# Mutating a minibinder against a Micrococcales HNH nuclease

The binder covers a patch of a Micrococcales HNH nuclease made up of a loop with an exposed phenylalanine, a neighbouring acidic stretch, the start of a short helix and the tryptophan-bearing C-terminal tail. All structures and outcomes here are computed, and none is measured.

Target sequence: MASDPRRANSTKRDRLKRRVWREENVCHLCGQWVDKRLPRYLPGSPTLDELVPISFGGSPFERENVRLCHFWCNRVRGTSPVSMARERLTNPPPRFGADGQRISTELEPVSSRSWLG

Starting binder, 93 residues: SKLLERLDELRRKYERLAAEAIKSGKTRRESYEARVRLFEAFGEEVYKVMEEMIKDFIKRNGVDPDSKEGRALTDELLSSASPDDVKRLYRRN

Predicted complex (target, then binder):
């Protein structure tokens, strides 16, 4: 079983990314500018975020279901509703340096990975 | 396991309503807008059940859910765990 349906059609996902990168400039969750020149997987790096999460049947390939997002903000959101994620990500929004790292750590999570095992 | 049954019931109801929302839109955009509204409305109910399950889990593991540390841990788990993850935590001792 594929663990990540986004990988099921990488060409379609890439076209979608190019379109979103062209059309959007701010993270739809925190409202801050996204530096599209950053390499993947840094906290400030661009990524796609699904309005209806895949686990709730949303498509990772439909323009209507994806928005530009920082990688960090996408991780903070998880599968929560956009409205709930925005409450956490706009008071105050995260800040990212030119190197793509977070500048402020006031929203430091307790490590949940040891609990999720 | 009232919480487990409630979570499963909410998931099944959401799935039925989402299928109906897909059929109701005249365009792909309208269909997705309806699905987003449904997820936003239903997601709060799902999250509340998940929150209760998480608070029970951390309490059983020695963390007071009403402490600053308990609230922070609950929020972190809510943001990082899927509903299936929360079910696994809840079933654990």
């Amino acid at each position: 079983m594929a663990s990540d349906p986004r990988r099921a059609n990488s060409t379609k996902r890439d076209r979608l990314k190019r379109r979103v990168w062209r059309e959007e400039n701010v993270c739809h969750l925190c409202g801050q500018w996204v530096d599209k020149r950053l390499p993947r997987y840094l906290p400030g790096s661009p990524t796609l975020d699904e309005l209806v999460p895949i686990s709730f049947g949303g498509s990772p390939f439909e323009r209507e279901n994806v928005r530009l997002c920082h990688f960090w903000c996408n991780r903070v959101r998880g599968t929560s509703p956009v409205s709930m994620a925005r409450e956490r990500l706009t008071n105050p929004p995260p800040r990212f340096g030119a190197d793509g790292q977070r500048i402020s750590t006031e929203l430091e999570p307790v490590s949940s990975r040891s609990w999720l095992g | 396991s009232k919480l487990l049954e409630r979570l499963d019931e909410l998931r099944r109801k959401y799935e039925r309503l989402a299928a109906e929302a897909i059929k109701s839109g005249k365009t792909r955009r309208e269909s997705y807008e309806a699905r987003v509204r449904l997820f936003e409305a239903f997601g709060e109910e799902v999250y509340k059940v998940m929150e209760e399950m998480i608070k029970d889990f951390i309490k059983r593991n020695g963390v007071d859910p009403d402490s600053k540390e308990g609230r922070a841990l609950t929020d972190e788990l809510l943001s990082s765990a899927s509903p299936d993850d929360v079910k696994r935590l809840y079933r654990r001792n």

The binder's second helix runs across this patch. Its R28 and Y32 face the target's E62 and E64, its F39 rests against P53, F56 and P81, and its E40 meets V82 and S83. Later segments of the binder touch the target's W115 and L116. Each trial mutates the template, meaning the best design so far, and is compared with it.

## Trial 1: E40L + L89K

E40L + L89K is expected to weaken the complex greatly. In the template, the binder's E40 lies against the target's P81 and V82 and hydrogen-bonds to the backbone of V82 and S83 and to the S83 side chain. Leucine cannot make those bonds, and L89K puts a charge where the binder touches the target's L116. The variant cannot be placed reliably on the target, and either mutation could be responsible.

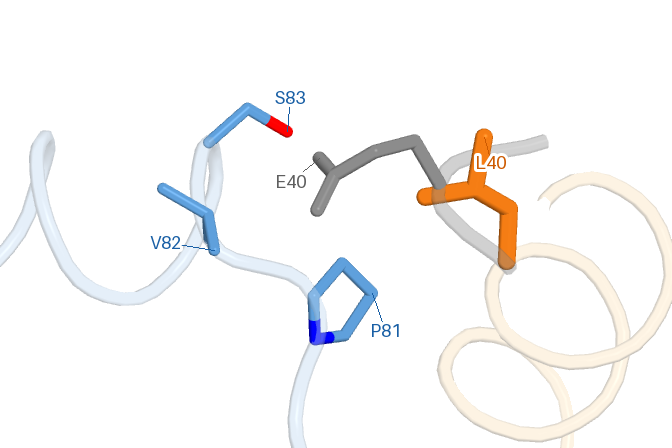
E40L beside the target's P81, V82 and S83, with the old side chain gray, the new one orange and target residues blue. Only one of the repeated predictions is pictured each time, with dashes for its possible hydrogen bonds; some don't hold up in repeat predictions, and the text doesn't count them.

## Trial 2: E40H

The E40H variant is predicted to perform far worse than the template, and again no dependable binding arrangement emerges. The target's V82 and S83 begin a helix, where exposed backbone NH groups suit a negatively charged acceptor. The glutamate probably caps this helix, a job that histidine's largely neutral ring would do poorly.

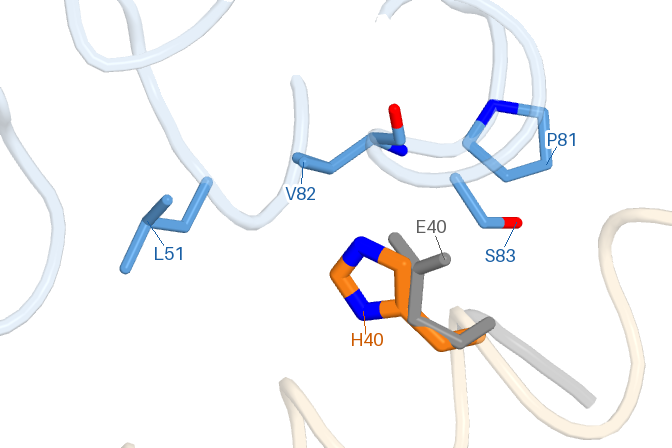
E40H with the target's L51, P81, V82 and S83.

## Trial 3: S79Y

The S79Y variant's predicted grip is tighter than before. The binder's loop serine touches the target's V76, whereas tyrosine reaches M84 and R88, whose long side chains plausibly make a good bed for a ring. Elsewhere, the binder's Y14 gains a hydrogen bond to the target's F56 backbone, and the binder's A81 and R88 engage the target's L116. This variant becomes the template.

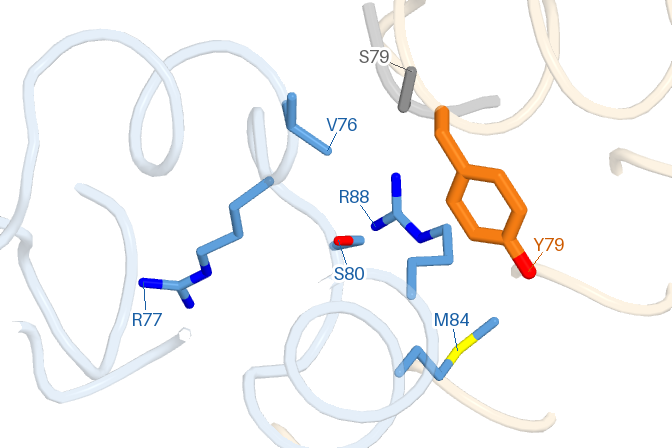
S79Y among the target's V76, R77, S80, M84 and R88.

## Trial 4: R35K + E40K

Relative to the template, R35K + E40K sharply weakens the modelled association, leaving no trustworthy structure of the complex. The binder's R35 donates a hydrogen bond to the target's G57 backbone, which the shorter lysine may miss. E40K brings a positive charge to a helix start that should prefer a negative one. The two effects cannot be separated.

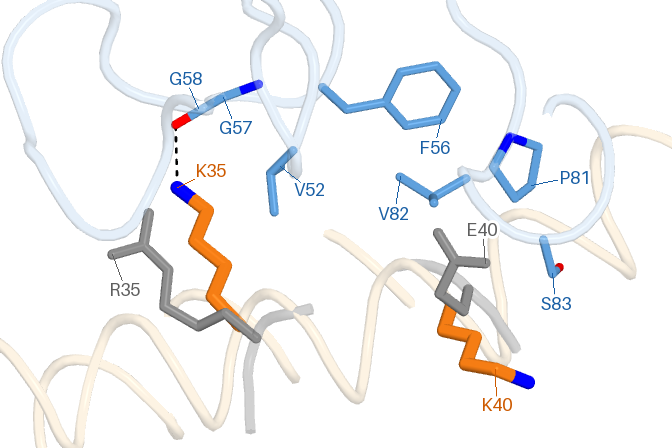
R35K + E40K near the target's F56, G57, V82 and S83.

## Trial 5: Y14R

The Y14R variant is predicted to be a much worse binder than the template. Y14, on the binder's first helix, leans against the target's F56 and hydrogen-bonds to its backbone. With arginine, the binder's position on the target becomes uncertain. A flexible, charged side chain is probably a poor substitute for a ring beside this phenylalanine.

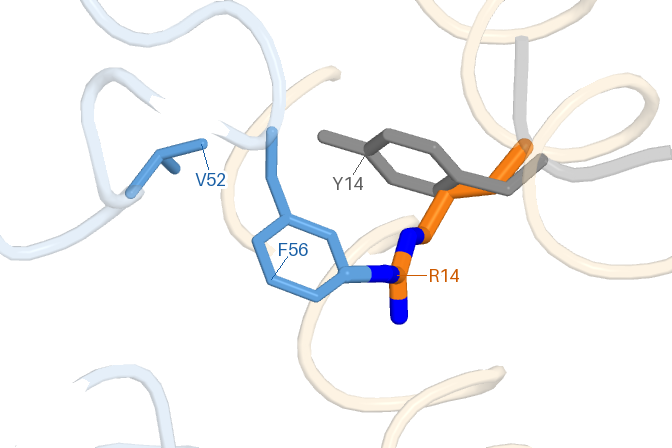
Y14R next to the target's V52 and F56.

## Trial 6: E40S

The binder with E40S is expected to bind far less avidly than the template, and it finds no convincing fit. Serine can hydrogen-bond, but it is short and uncharged. Polarity alone therefore seems insufficient opposite the target's V82 and S83.

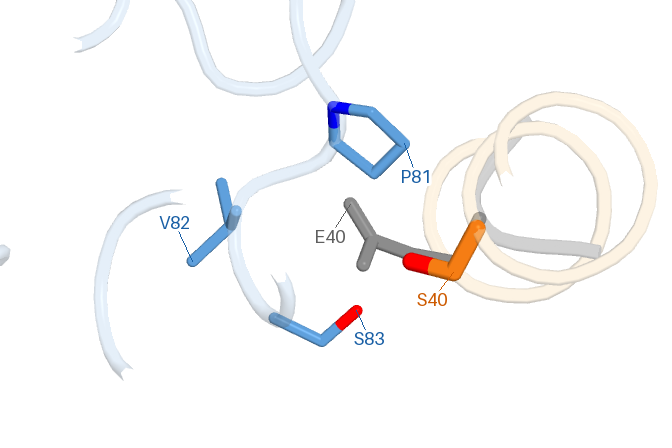
E40S facing the target's P81, V82 and S83.

## Trial 7: R11E

R11E is expected to leave the strength of the complex about the same. The binder's R11, on the first helix, hydrogen-bonds to the target's S55 backbone and touches F56, while glutamate makes no lasting contact. The arginine's interactions apparently contribute little, and the template keeps R11.

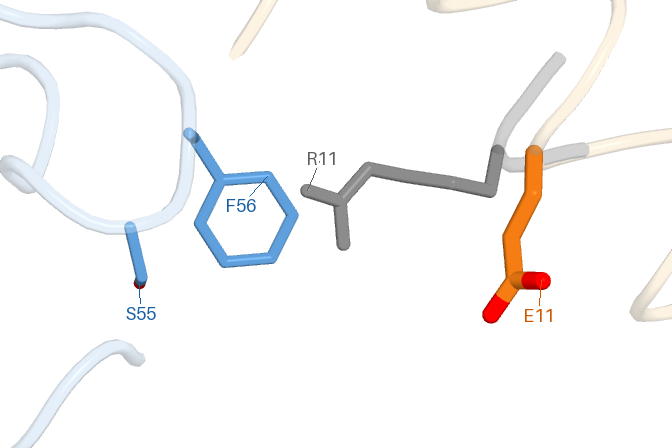
R11E near the target's S55 and F56.

## Trial 8: E40K + R88E

The E40K + R88E variant is computed to perform far worse than the template. Both mutations reverse a charge, one opposite the target's V82 and S83, the other where the binder's R88 hydrogen-bonds to the target's L116 backbone. No reliable complex results. Losing E40 could be enough to explain this, so little can be inferred about R88E.

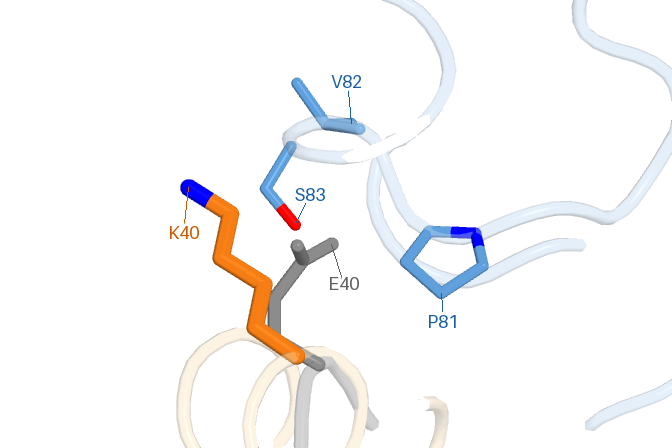
E40K by the target's P81, V82 and S83, with the variant overlaid on the earlier design's pose.

## Trial 9: Y79F + A81I

The modelled grip of Y79F + A81I is about as tight as before. Phenylalanine keeps the contacts with the target's M84 and R88, and isoleucine touches L116 as alanine does, while the binder's R88 loses its bond to L116. This suggests that the ring matters more than the hydroxyl at position 79, though the mutations could offset each other. Neither is carried forward.

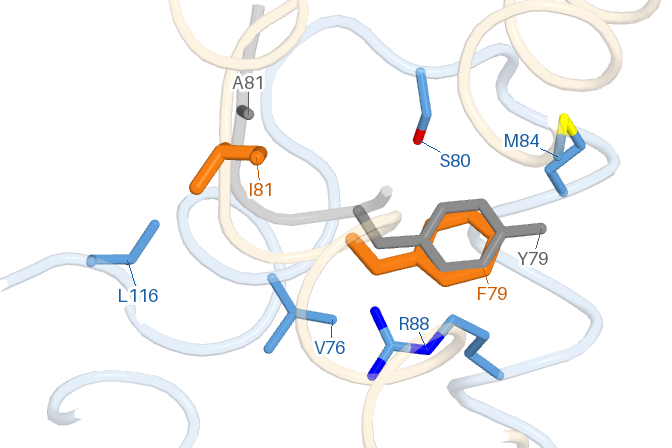
Y79F + A81I with the target's V76, S80, M84, R88 and L116.

## Trial 10: R28Y + E40I

R28Y + E40I weakens the predicted association severely, and the binder has no well-defined placement. Tyrosine removes the salt bridge from the binder's R28 to the target's E62, and isoleucine offers no acceptor to V82 and S83. With E40 also changed, the value of the salt bridge remains unknown.

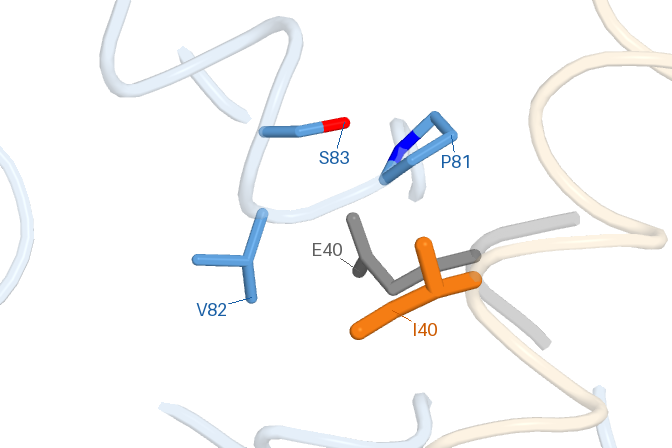
E40I opposite the target's P81, V82 and S83.

## Trial 11: V36Y + F57M

V36Y + F57M is predicted to be a worse binder than the template. On the second helix, tyrosine extends position 36's contact from the target's L51 to V52 and V82, but M57 only grazes W115, which F57 lies against. The binder's V63 also leaves W115, and its Y32 and R88 lose hydrogen bonds to the target's backbone. Crowding at 36 or a looser hold on the tail could each be the cause.

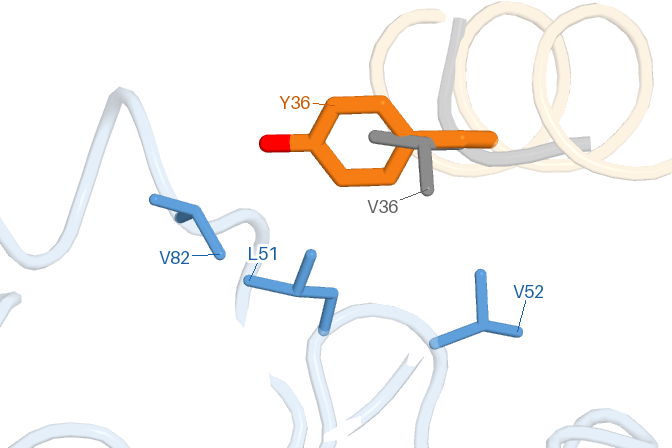
V36Y against the target's L51, V52 and V82.

## Trial 12: E40Y

The binder with E40Y should, by prediction, bind much less avidly than the template. Its place on the target cannot be resolved with confidence. Tyrosine's hydroxyl sits on a bulky, neutral ring that presumably cannot reproduce the carboxylate's bonds to V82 and S83.

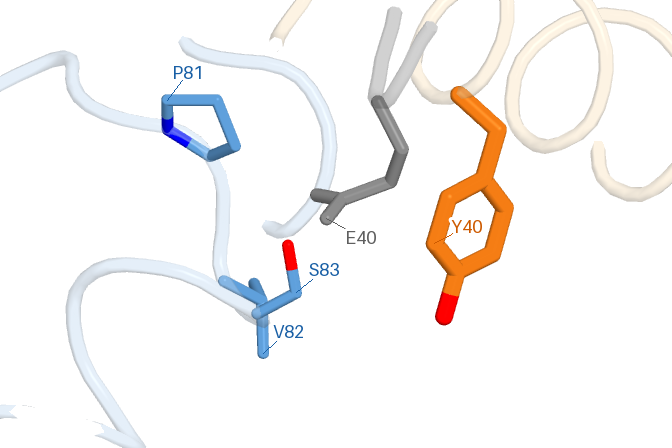
E40Y at the target's P81, V82 and S83, with the variant overlaid on the earlier design's pose.

## Trial 13: Y32S + S80G

Y32S + S80G is expected to strengthen the complex, although both positions lose contacts. The binder's Y32 bonds to the target's S59 backbone and touches E62, E64 and N65, while serine keeps only E64. The binder's S80 bonds to the target's S112, while glycine merely brushes L116.

Elsewhere, the binder's F39 gains contact with V52 and its Y47 bonds to T79, though its R88 lets go of L116. Smaller residues may let the second helix settle better, but neither mutation can be credited alone. Both enter the template.

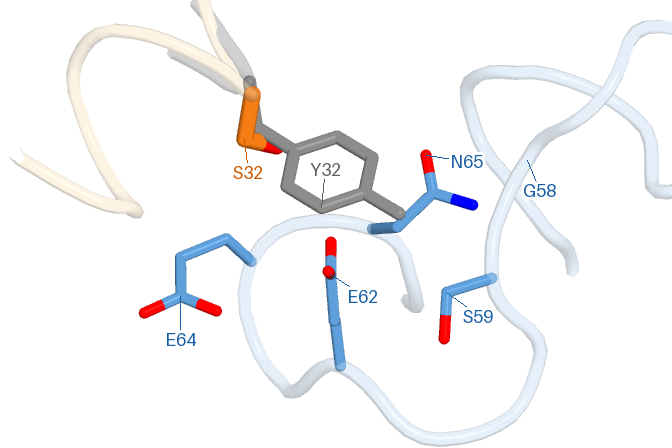
Y32S beside the target's G58, S59, E62, E64 and N65.

## Trial 14: E44N + Y79R

The E44N + Y79R variant is predicted to perform worse than the template. N44, on the second helix, sits closer to the target's M84 than glutamate does. However, R79 gives up the tyrosine's contacts with the target's S80, M84 and R88, moving to G78 and bonding to the R75 backbone. Losing the ring and approaching R75's positive charge may outweigh that bond, though E44N could also contribute.

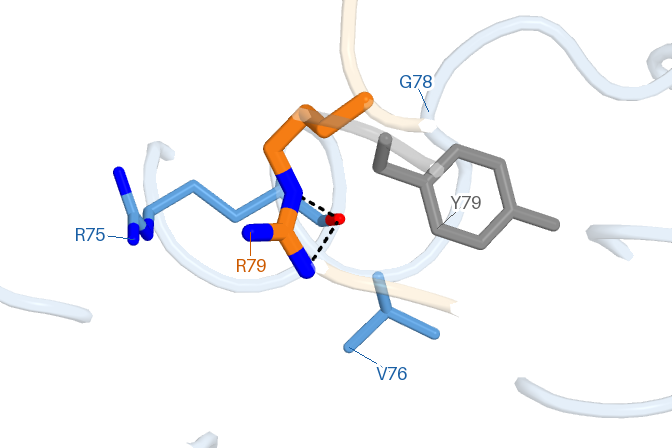
Y79R near the target's R75, V76 and G78, with the old binder overlaid on the new pose.

## Trial 15: G43E

The G43E variant's computed grip is far looser than before. The binder's G43, on the second helix, only skims the target's P81, and glutamate presses against it. The binder's V36 loses contact with V52, its F39 with S80, and its Y14 loses the bond to F56, while new contacts form around the target's E62 and E64. The added side chain seems to shift the helix, suggesting that glycine leaves needed room for the proline.

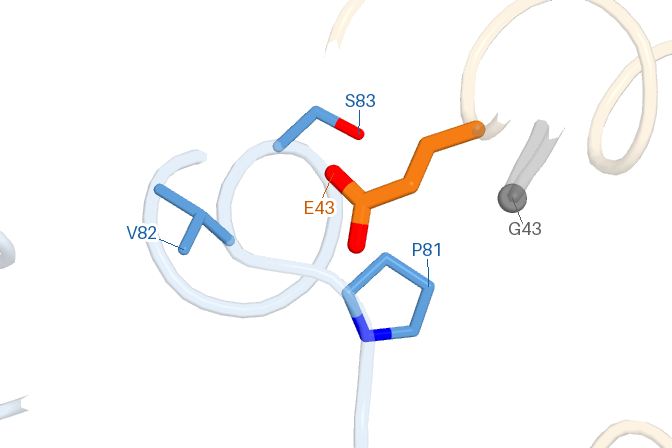
G43E beside the target's P81, V82 and S83.

## Trial 16: R11W

Relative to the template, R11W strengthens the predicted association. In this template R11 has no persistent target contact, whereas tryptophan rests against the target's F56. The binder's V46 and M50 also close on F56, and its E44 meets M84. Burying the phenylalanine appears to outweigh the hydrogen bonds that the binder's Y14 and Y47 lose. R11W joins the template.

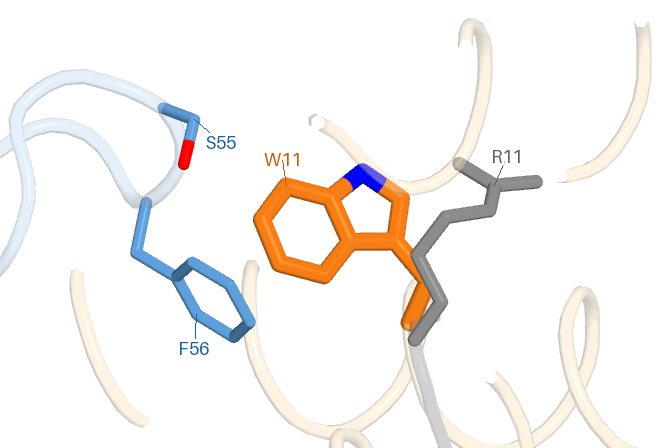
R11W with the target's S55 and F56.

## Trial 17: N61R + E69R

N61R + E69R is predicted to be about as good a binder as the template. Neither position, on the binder's second and third helices respectively, holds a consistent target contact before or after mutation, which probably explains the indifference to added charge. Neither mutation is kept.

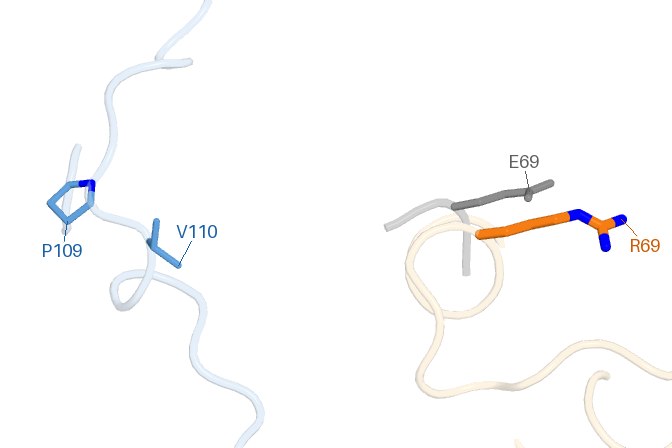
E69R near the target's P109 and V110.

## The resulting design

The best design is the trial 16 variant, R11W + Y32S + S79Y + S80G. It is predicted to bind far better than the starting binder, with a confidently modelled interface.

Final sequence: SKLLERLDELWRKYERLAAEAIKSGKTRRESSEARVRLFEAFGEEVYKVMEEMIKDFIKRNGVDPDSKEGRALTDELLYGASPDDVKRLYRRN

In this model the binder's Y79 bonds to the target's N74 and touches R75 and G78, rather than M84 and R88, so its exact seat is uncertain.

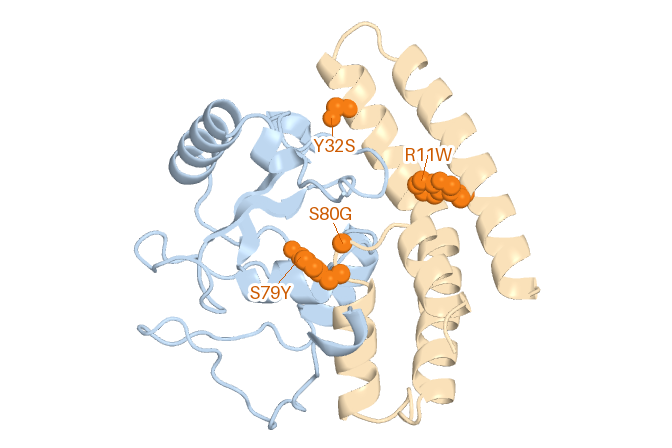
The final complex, with the target pale blue, the binder pale orange and side chains that differ from the start as orange spheres.

## What this target wants

The predictions favor glutamate at binder position 40, capping the target's helix at V82 and S83. Histidine, serine and tyrosine each fare far worse there, as does every paired mutation involving leucine, isoleucine or lysine. Nearby, they favor glycine over glutamate at 43, opposite the target's P81.

They also favor a hydrophobic enclosure for the target's F56, built from the binder's W11, Y14, F39, V46 and M50, and they disfavor arginine at 14. Position 79 does best with an aromatic ring, while arginine there, near the target's R75, appears unhelpful. Small residues at 32 and 80 are favored as a pair.

The binder's R28 by the acidic stretch, R35 on the G57 backbone, V36 on L51 and Y47 on P81 and M84 support the modelled interface, although no trial isolates them. The combination V36Y + F57M is disfavored, and adding positive charge at 61 and 69 brings no predicted gain.